A tryptophan lay on a strand at the binding site of the target, a KRR1 small subunit processome component second KH domain-containing protein from unclassified Candidatus Micrarchaeota. Helices bearing lysines and arginines formed much of the surrounding surface.

Target sequence: MGLLVVSPRRVAALKSAREKIEEATGVKVEVKDDGSVSFAGDEGAAWTALQICRAIGYGFLPKQALKLTGDDYFLEVVDLREAFKGNEKKMKRYKARVIGEKGKAKENIQELSGAWVSIFEEDVAILGKYADLQAAKTAVYKLLEGREHATVYAFLEAKRKQGELS

Starting 90-residue minibinder: MSEKEKIEEELLKLAKEAIEEAFKSKDPETIAATIALVQFIAEEGLEPIYKLAEDAMEKFEKELGYEIEDAQVTYDEDGKEVEVTVTLRR

Computed backbone of the complex, before any changes:
């Protein structure tokens, strides 16, 4: 199974998690210093290992990423460069809105949605069960559109109250 | 011993000291935040230091009875301000 490239900044995290990933998937994982990651094993298991490594590459903890061994957890990535079409000032400002003061916006989205959110470089990665992840993704897009944080939290609160989230 | 190897040994010593001091505080949030920050600094090939932080995480969870549900370090746009996000569960 294929090849993945992660930021060199995440190589240490991947190397530290390598044995746990191999134990969980039965796939051999090789991590190179340049961020190249290769997989050898059953094709389906290699795909799972690749998704776990991809999640670690986006800044998630190994134990969070390992949830991807279950078929009920998903990883999605919002590409901020694409969202703002190269407008770097706007991208940086709106990225800061997703983080929020002292990380509070990110924290609130995670708490209210049940999904994990990682802001890494120019990406917002979301990991969680399908409904949780979709709600968190919608919340992120609402912030990127300029909606007030309170409005976004109210959206998530409503979904949670209706029993739609974990 | 190369200059790189000397720097890495000194950083490992400092990381061990920072983690030990954090454990002396007995404050779960301080301990978890220190561990997360050491891991962040150890990114890009400081594997012994990253391993040290992983071991400290396991020790923290075993000894203080908390689980670290989330631990991330983010920079603002210019890298001038570091935000540490830690979520603990008892």
């Amino acid at each position: 199974m294929g090849l993945l490239v992660v930021s060199p900044r995440r190589v240490a995290a991947l190397k530290s998690a390598r044995e746990k990933i191999e134990e969980a998937t039965g796939v051999k994982v090789e991590v190179k210093d340049d961020g190249s990651v290769s997989f050898a094993g059953d094709e389906g298991a290699a795909w799972t290992a690749l998704q776990i490594c991809r999640a670690i590459g986006y800044g998630f903890l190994p134990k969070q990423a390992l949830k991807l061994t279950g078929d009920d957890y998903f990883l999605e990535v919002v590409d901020l460069r694409e969202a703002f079409k190269g407008n770097e000032k706007k991208m940086k400002r709106y990225k800061a809105r997703v983080i929020g003061e002292k990380g509070k916006a990110k924290e609130n989205i995670q708490e209210l949605s049940g999904a994990w959110v990682s802001i890494f470089e120019e990406d917002v990665a979301i990991l969680g069960k399908y409904a949780d992840l979709q709600a968190a993704k919608t919340a992120v897009y609402k912030l990127l559109e300029g909606r007030e944080h309170a409005t976004v939290y109210a959206f998530l609160e409503a979904k949670r109250k209706q029993g739609e989230l974990s | 011993m190369s200059e790189k190897e000397k720097i890495e040994e000194e950083l490992l010593k400092l990381a061990k000291e920072a983690i030990e001091e954090a454990f002396k505080s007995k404050d779960p949030e301080t301990i978890a935040a220190t561990i997360a920050l050491v891991q962040f600094i150890a990114e890009e090939g400081l594997e012994p230091i990253y391993k040290l932080a992983e071991d400290a995480m396991e020790k923290f969870e075993k000894e203080l009875g908390y689980e670290i549900e989330d631990a991330q370090v983010t920079y603002d746009e210019d890298g001038k301000e570091v935000e540490v996000t830690v979520t603990l569960r008892r």

The binder's first strand hydrogen-bonded to that tryptophan, Trp116, while its second and third helices met the target helix spanning Arg9 to Ser16. All structures and outcomes were computed, and none was confirmed by experiment.

Round 1 made the binder substitutions Glu61Ala/Glu67Gln/Glu69Leu. Glu61 had formed a salt bridge with target Lys63, Glu67 had grazed that lysine, and Glu69 had made backbone hydrogen bonds to target Gln64 and Trp116. The set was predicted to weaken binding. The variant could not be placed reliably, but removing acids near a lysine may have cost electrostatic attraction.

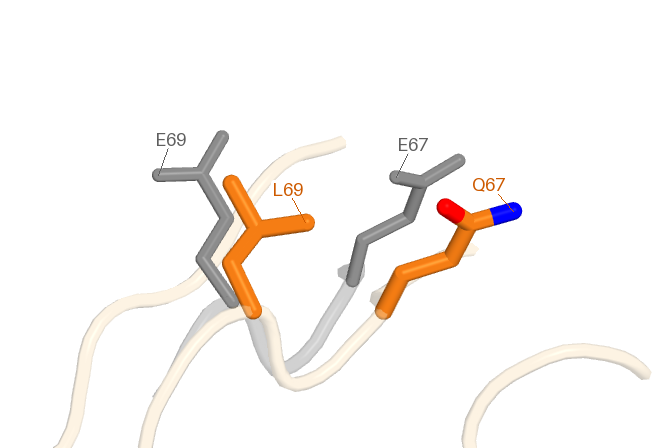
Glu69Leu and Glu67Gln, with old side chains gray and new ones orange; target residues, blue in other close-ups, are too distant to be drawn. In every panel, a dashed line is a polar contact in that particular model; the discussion ignores those that don't recur across predictions.

In round 2, Tyr50Leu/Glu54Gln/Ala71Leu replaced a tyrosine resting on target Ala12, Ala13 and Ser16, a glutamate brushing Ser16 and an alanine against Leu61. This was expected to hurt greatly. No dependable pose emerged to explain why, and the starting design stood.

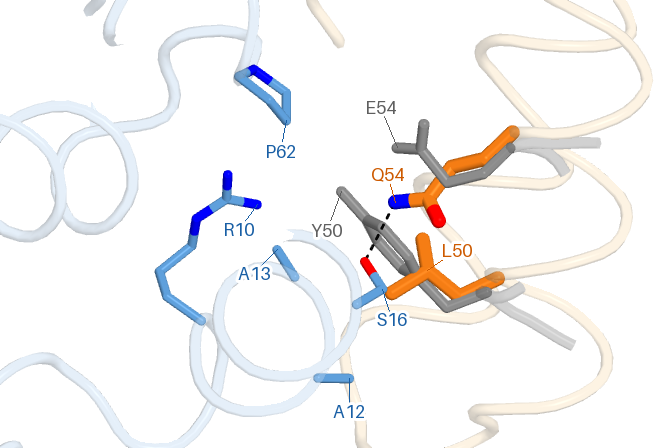
Tyr50Leu and Glu54Gln with target Ala12, Ala13, Ser16 and Pro62.

Round 3 introduced Gln39Met/Glu69Asp/Thr85Asn. Gln39 had lacked a steady partner, Glu69 had made its backbone bonds, and Thr85 had leaned on target Glu107. Predicted binding strengthened greatly, and the variant became the running best. Met39 packed against target Leu61, Asp69 kept the backbone bonds while adding packing and a hydrogen bond to Trp116, and Asn85 bonded to the backbone of target Lys102. Any of these could have contributed.

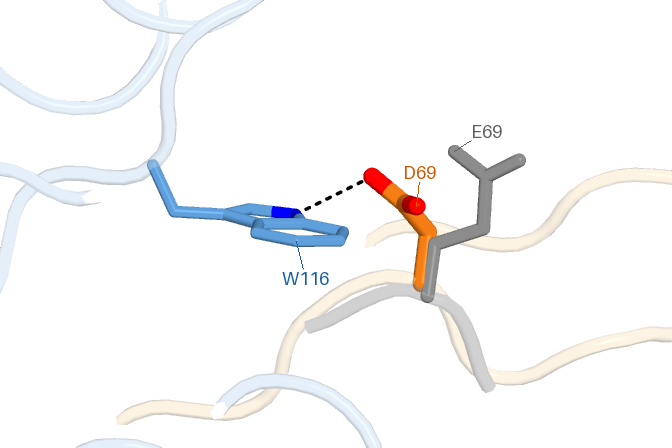
Glu69Asp with target Trp116.

Round 4 tested Thr74Trp alone, on the first strand, where threonine had scarcely reached target Ile99. The substitution was expected to help greatly and was carried forward. Trp74 lay against target Ile99, Gly103 and Lys106 and hydrogen-bonded to the Ile119 backbone. The indole probably suited this spot because it combined a broad nonpolar face with an NH donor.

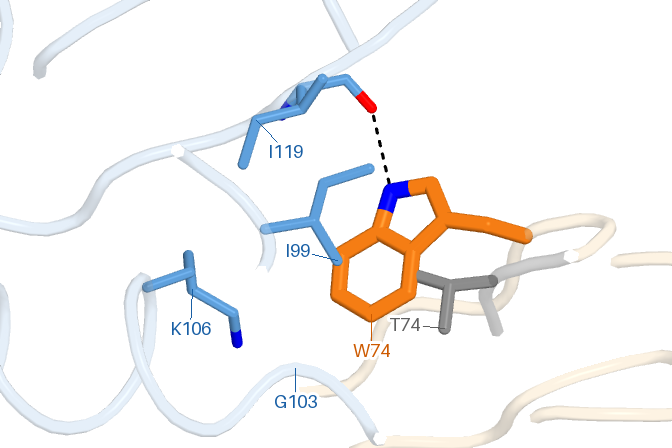
Thr74Trp with target Ile99, Gly103, Lys106 and Ile119.

Asp70Ser, in round 5, replaced a strand residue that had hydrogen-bonded to target Gln64 and Gln110, paired with Lys106 and touched Trp116. It was predicted to weaken binding. Ser70 made only a hydrogen bond to Lys106, and neighbouring Asp69 lost some of its hold on Trp116, suggesting that aspartate helped seat the strand in this design.

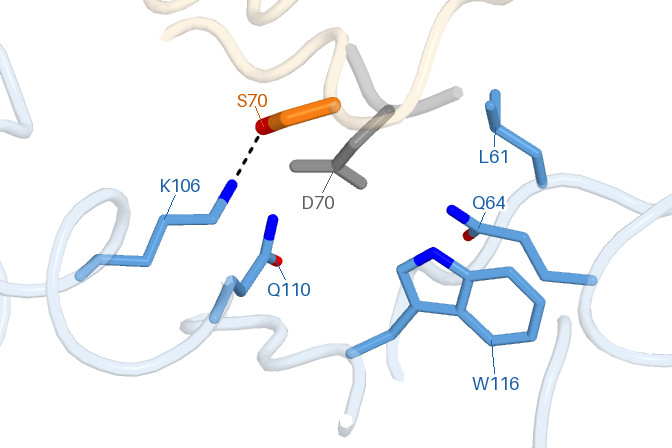
Asp70Ser with target Gln64, Lys106, Gln110 and Trp116.

Round 6 combined Glu54Leu/Ile68Trp/Trp74Met. In the running best, Glu54 hydrogen-bonded to target Ser16, Ile68 made a backbone bond to Lys63, and Trp74 sat between Ile99 and Lys106. A large weakening of binding was predicted. Leu54 rested on target Ser16 and Pro62, and Trp68 kept the backbone bond. Met74 lacked the indole's contacts with Gly103 and Ile119, a plausible part of the cost.

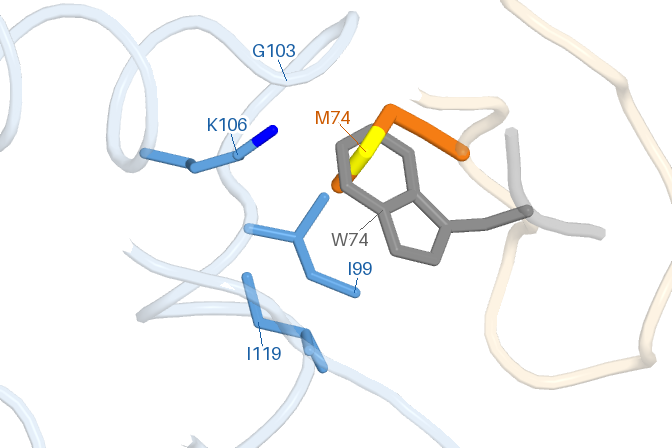
Trp74Met with target Ile99, Gly103, Lys106 and Ile119.

Round 7 applied Pro48Glu/Phe60Leu/Asp70Ser. Pro48 and Phe60, in the third helix, had no lasting target contact, while Asp70 still engaged target Gln64, Lys106, Gln110 and Trp116. The trio was predicted to strengthen binding and joined the running best. Ser70 hydrogen-bonded to Gln110, and neither helix position gained a partner, so the contacts offered little explanation. Since Asp70Ser alone had been unfavourable, one or both helix substitutions may have acted through the binder's own fold.

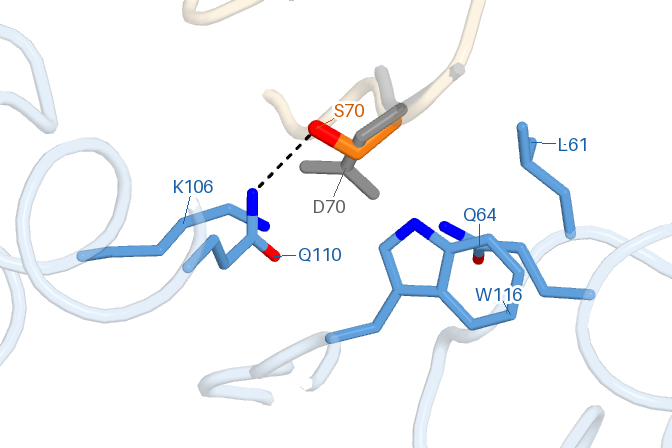
Asp70Ser with target Leu61, Gln64, Lys106, Gln110 and Trp116.

In round 8, Glu47Pro/Tyr50Leu/Asp76Glu altered a glutamate touching target Lys15, the tyrosine over Ala12, Ala13 and Ser16, and a loop residue without steady contacts. These were expected to hurt severely. The binder's placement was uncertain, though proline may have disturbed the helix and leucine may have covered less surface than the ring.

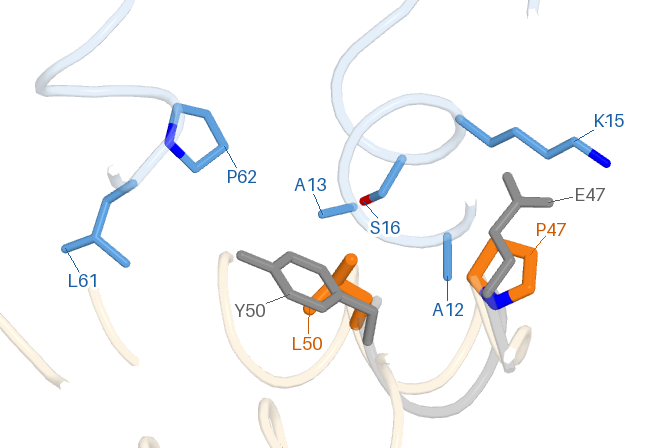
Tyr50Leu and Glu47Pro with target Ala12, Ala13, Lys15 and Ser16.

Round 9 made Lys51Gln/Ile68Asp/Thr87Asn. Lys51 had skimmed target Ser16, Ile68 had made its backbone bond to Lys63, and Thr87 had rested on Glu107. Predicted binding weakened sharply. Without a trustworthy model of the complex, the cause remained open.

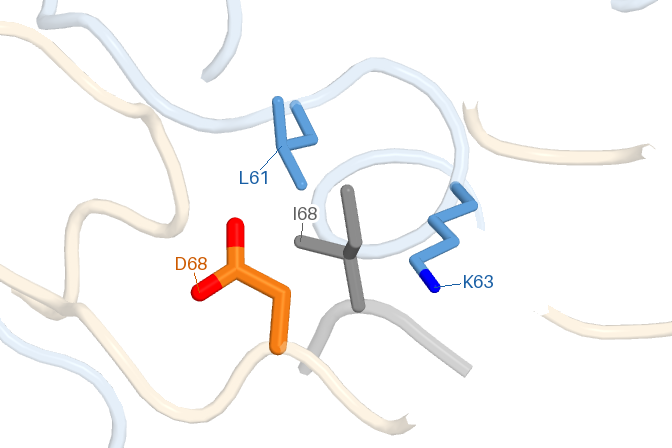
Ile68Asp, laid onto the earlier design's pose, with target Leu61 and Lys63.

Round 10 isolated Gln72Ser on the first strand. Glutamine had packed against target Ser118 and hydrogen-bonded to it, to Lys106 and to the Ile119 backbone. The substitution was expected to hurt greatly. Ser72 retained only the Lys106 bond, and binder Trp74 lost its own bond to Ile119. Serine was probably too short to reach the target strand.

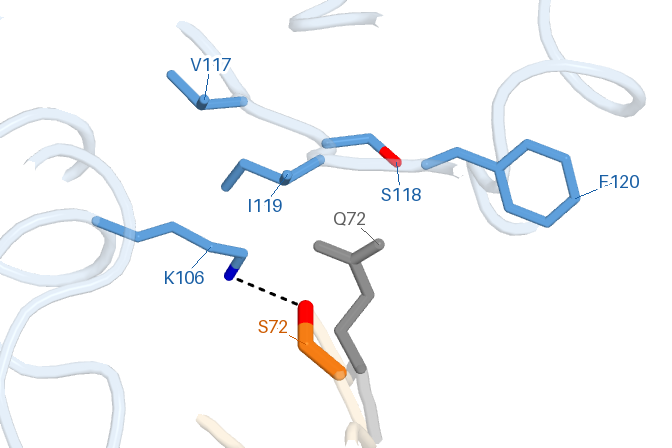
Gln72Ser with target Lys106, Ser118 and Ile119.

Ile68Tyr/Ala71Leu/Gln72Tyr followed in round 11. Ile68 had bonded to target Lys63, Ala71 had lightly touched Leu61, and Gln72 had linked Lys106, Ser118 and Ile119. The combination was predicted to weaken binding greatly. No reliable arrangement was found, but the larger side chains may have crowded the strand.

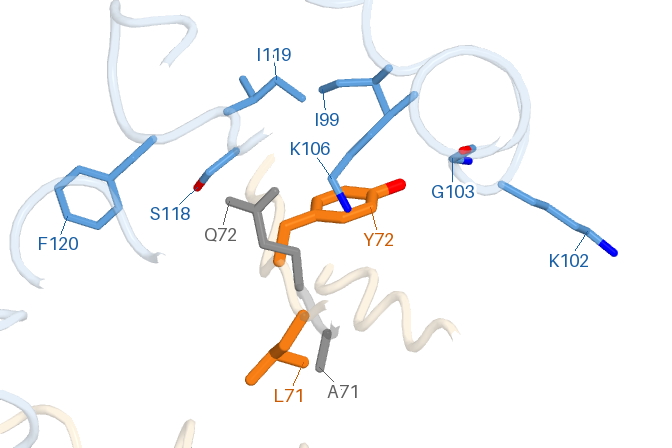
Gln72Tyr and Ala71Leu with target Ile99, Lys106, Ser118 and Ile119.

Round 12 tested Glu54Tyr/Glu83Asp/Asn85Tyr. Glu54 had bonded to target Ser16, and Glu83 and Asn85, on the second strand, to the Lys102 backbone; Asn85 had also met Gly103 and Glu107. The set was expected to hurt badly. Tyr54 lay on target Ser16 and Pro62, Tyr85 lay on Lys102 and Gly103, and Asp83 had no stable contact. Packing apparently failed to replace the hydrogen bonds.

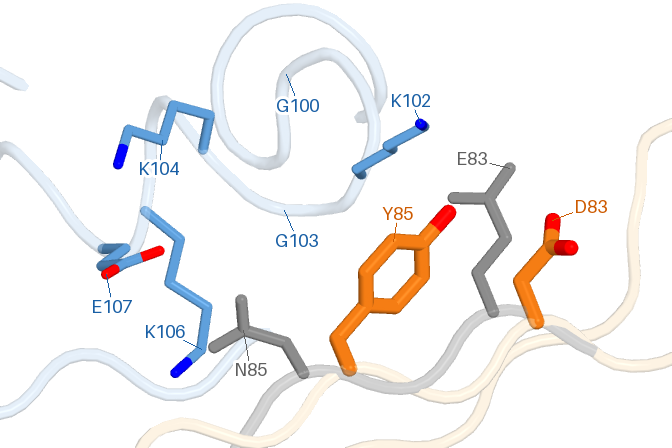
Asn85Tyr and Glu83Asp with target Lys102, Gly103 and Glu107.

In round 13, Glu54Met/Asp55Lys/Trp74Thr changed the glutamate bonded to target Ser16, an aspartate with no regular partner, and the tryptophan bonded to Ile119. Modelled binding became far weaker. Met54 touched target Ser16, Lys20 and Pro62, Lys55 remained unengaged, and Thr74 only grazed Ile99. Undoing the round 4 substitution likely explained much of the loss.

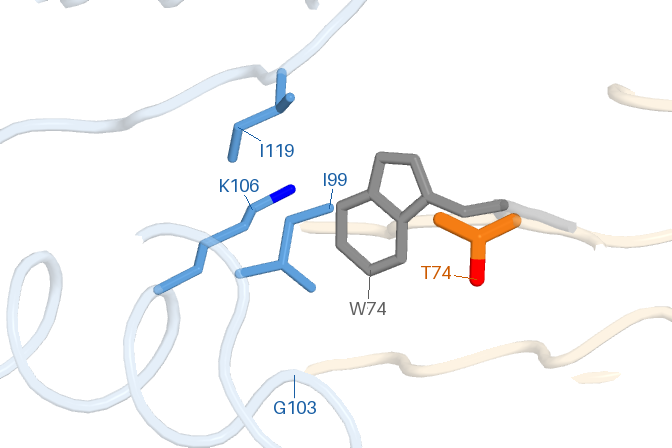
Trp74Thr with target Ile99, Gly103, Lys106 and Ile119.

Round 14 introduced Glu54Leu/Trp74Phe/Val84Ser, replacing the same partners of target Ser16 and Ile119 along with a valine just reaching Lys102. This too was predicted to weaken binding greatly. Leu54 met Ser16 and Pro62, and Ser84 stayed peripheral. Phe74 packed against target Ile99, Lys106 and Ile119 but had no ring NH to donate, which may have mattered, although its effect was not isolated.

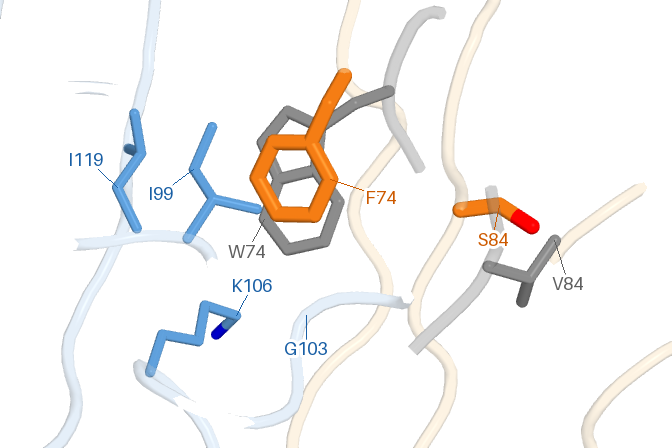
Trp74Phe and Val84Ser with target Ile99, Gly103, Lys106 and Ile119.

Round 15 made Gln72Glu alone, exchanging the amide bonded to target Lys106, Ser118 and Ile119 for a similarly sized acid. It was expected to hurt severely. Glu72 formed a salt bridge with Lys106 but lost the other partners, and backbone bonds from binder Ile68 to Lys63 and Asp69 to Trp116 disappeared. The position evidently needed a hydrogen-bond donor as well as length.

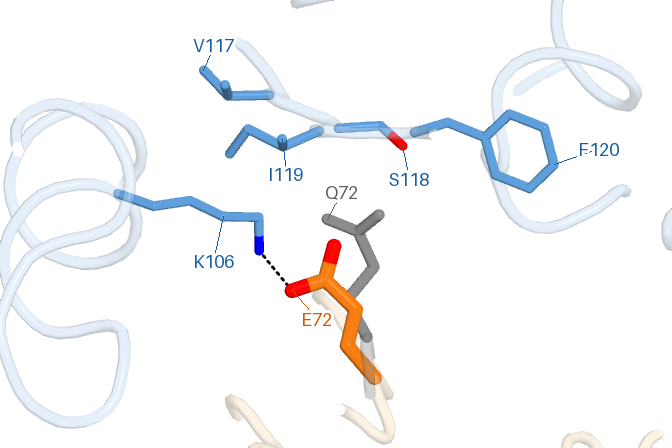
Gln72Glu with target Lys106, Ser118 and Ile119.

Round 16 applied Glu43Phe/Glu47Tyr/Glu54Asp to the helices. Glu43 had formed salt bridges with target Arg9 and Arg10, Glu47 had touched Lys15, and Glu54 had bonded to Ser16. The prediction was for much weaker binding. Phe43 rested on Arg9, Tyr47 lay on Lys15 and Ser16, and Asp54 kept the hydrogen bond. Losing the charge pairing with the arginines was a likely contributor.

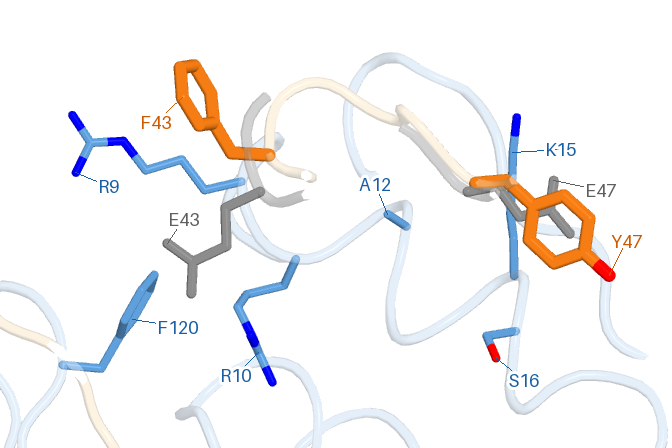
Glu43Phe and Glu47Tyr with target Arg9, Arg10, Lys15 and Ser16.

The best design overall came from round 7. It carried Gln39Met/Pro48Glu/Phe60Leu/Glu69Asp/Asp70Ser/Thr74Trp/Thr85Asn, had a confidently modelled interface, and was predicted to bind far more strongly than the start.

Final sequence: MSEKEKIEEELLKLAKEAIEEAFKSKDPETIAATIALVMFIAEEGLEEIYKLAEDAMEKLEKELGYEIDSAQVWYDEDGKEVEVNVTLRR

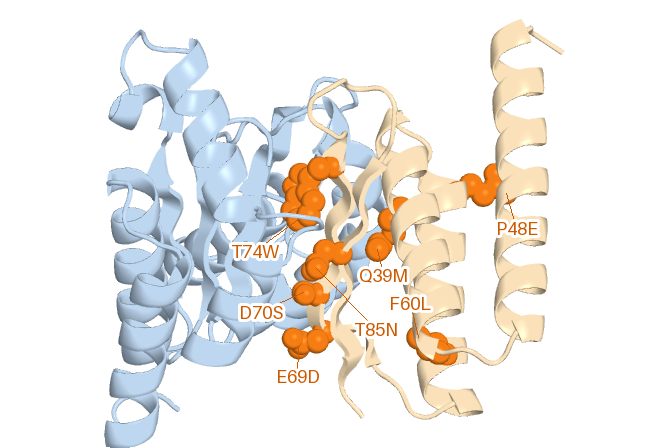
The final complex, with the target pale blue, the binder pale orange and side chains that differ from the start as orange spheres.

The predictions favoured a binder strand held by backbone bonds at positions 68 and 69 and carrying Gln72 and Trp74, the two residues best supported by single substitutions. Position 72 called for a long, neutral amide reaching target Ser118 and Ile119, and position 74 for a large ring that could cover Ile99, Gly103 and Lys106 while donating a hydrogen bond. Less direct evidence, from grouped substitutions, favoured nonpolar Met39 against target Leu61, Asp69 beside Trp116, acidic Glu43 at Arg9 and Arg10, aromatic Tyr50 over Ala12 and Ala13, and polar Glu83 and Asn85 at the Lys102 backbone. Serine at binder position 70 was favoured only alongside the helix substitutions. The predictions argued against shortening or charging Gln72, replacing Trp74, and trading hydrogen bonds or salt bridges for bulk alone.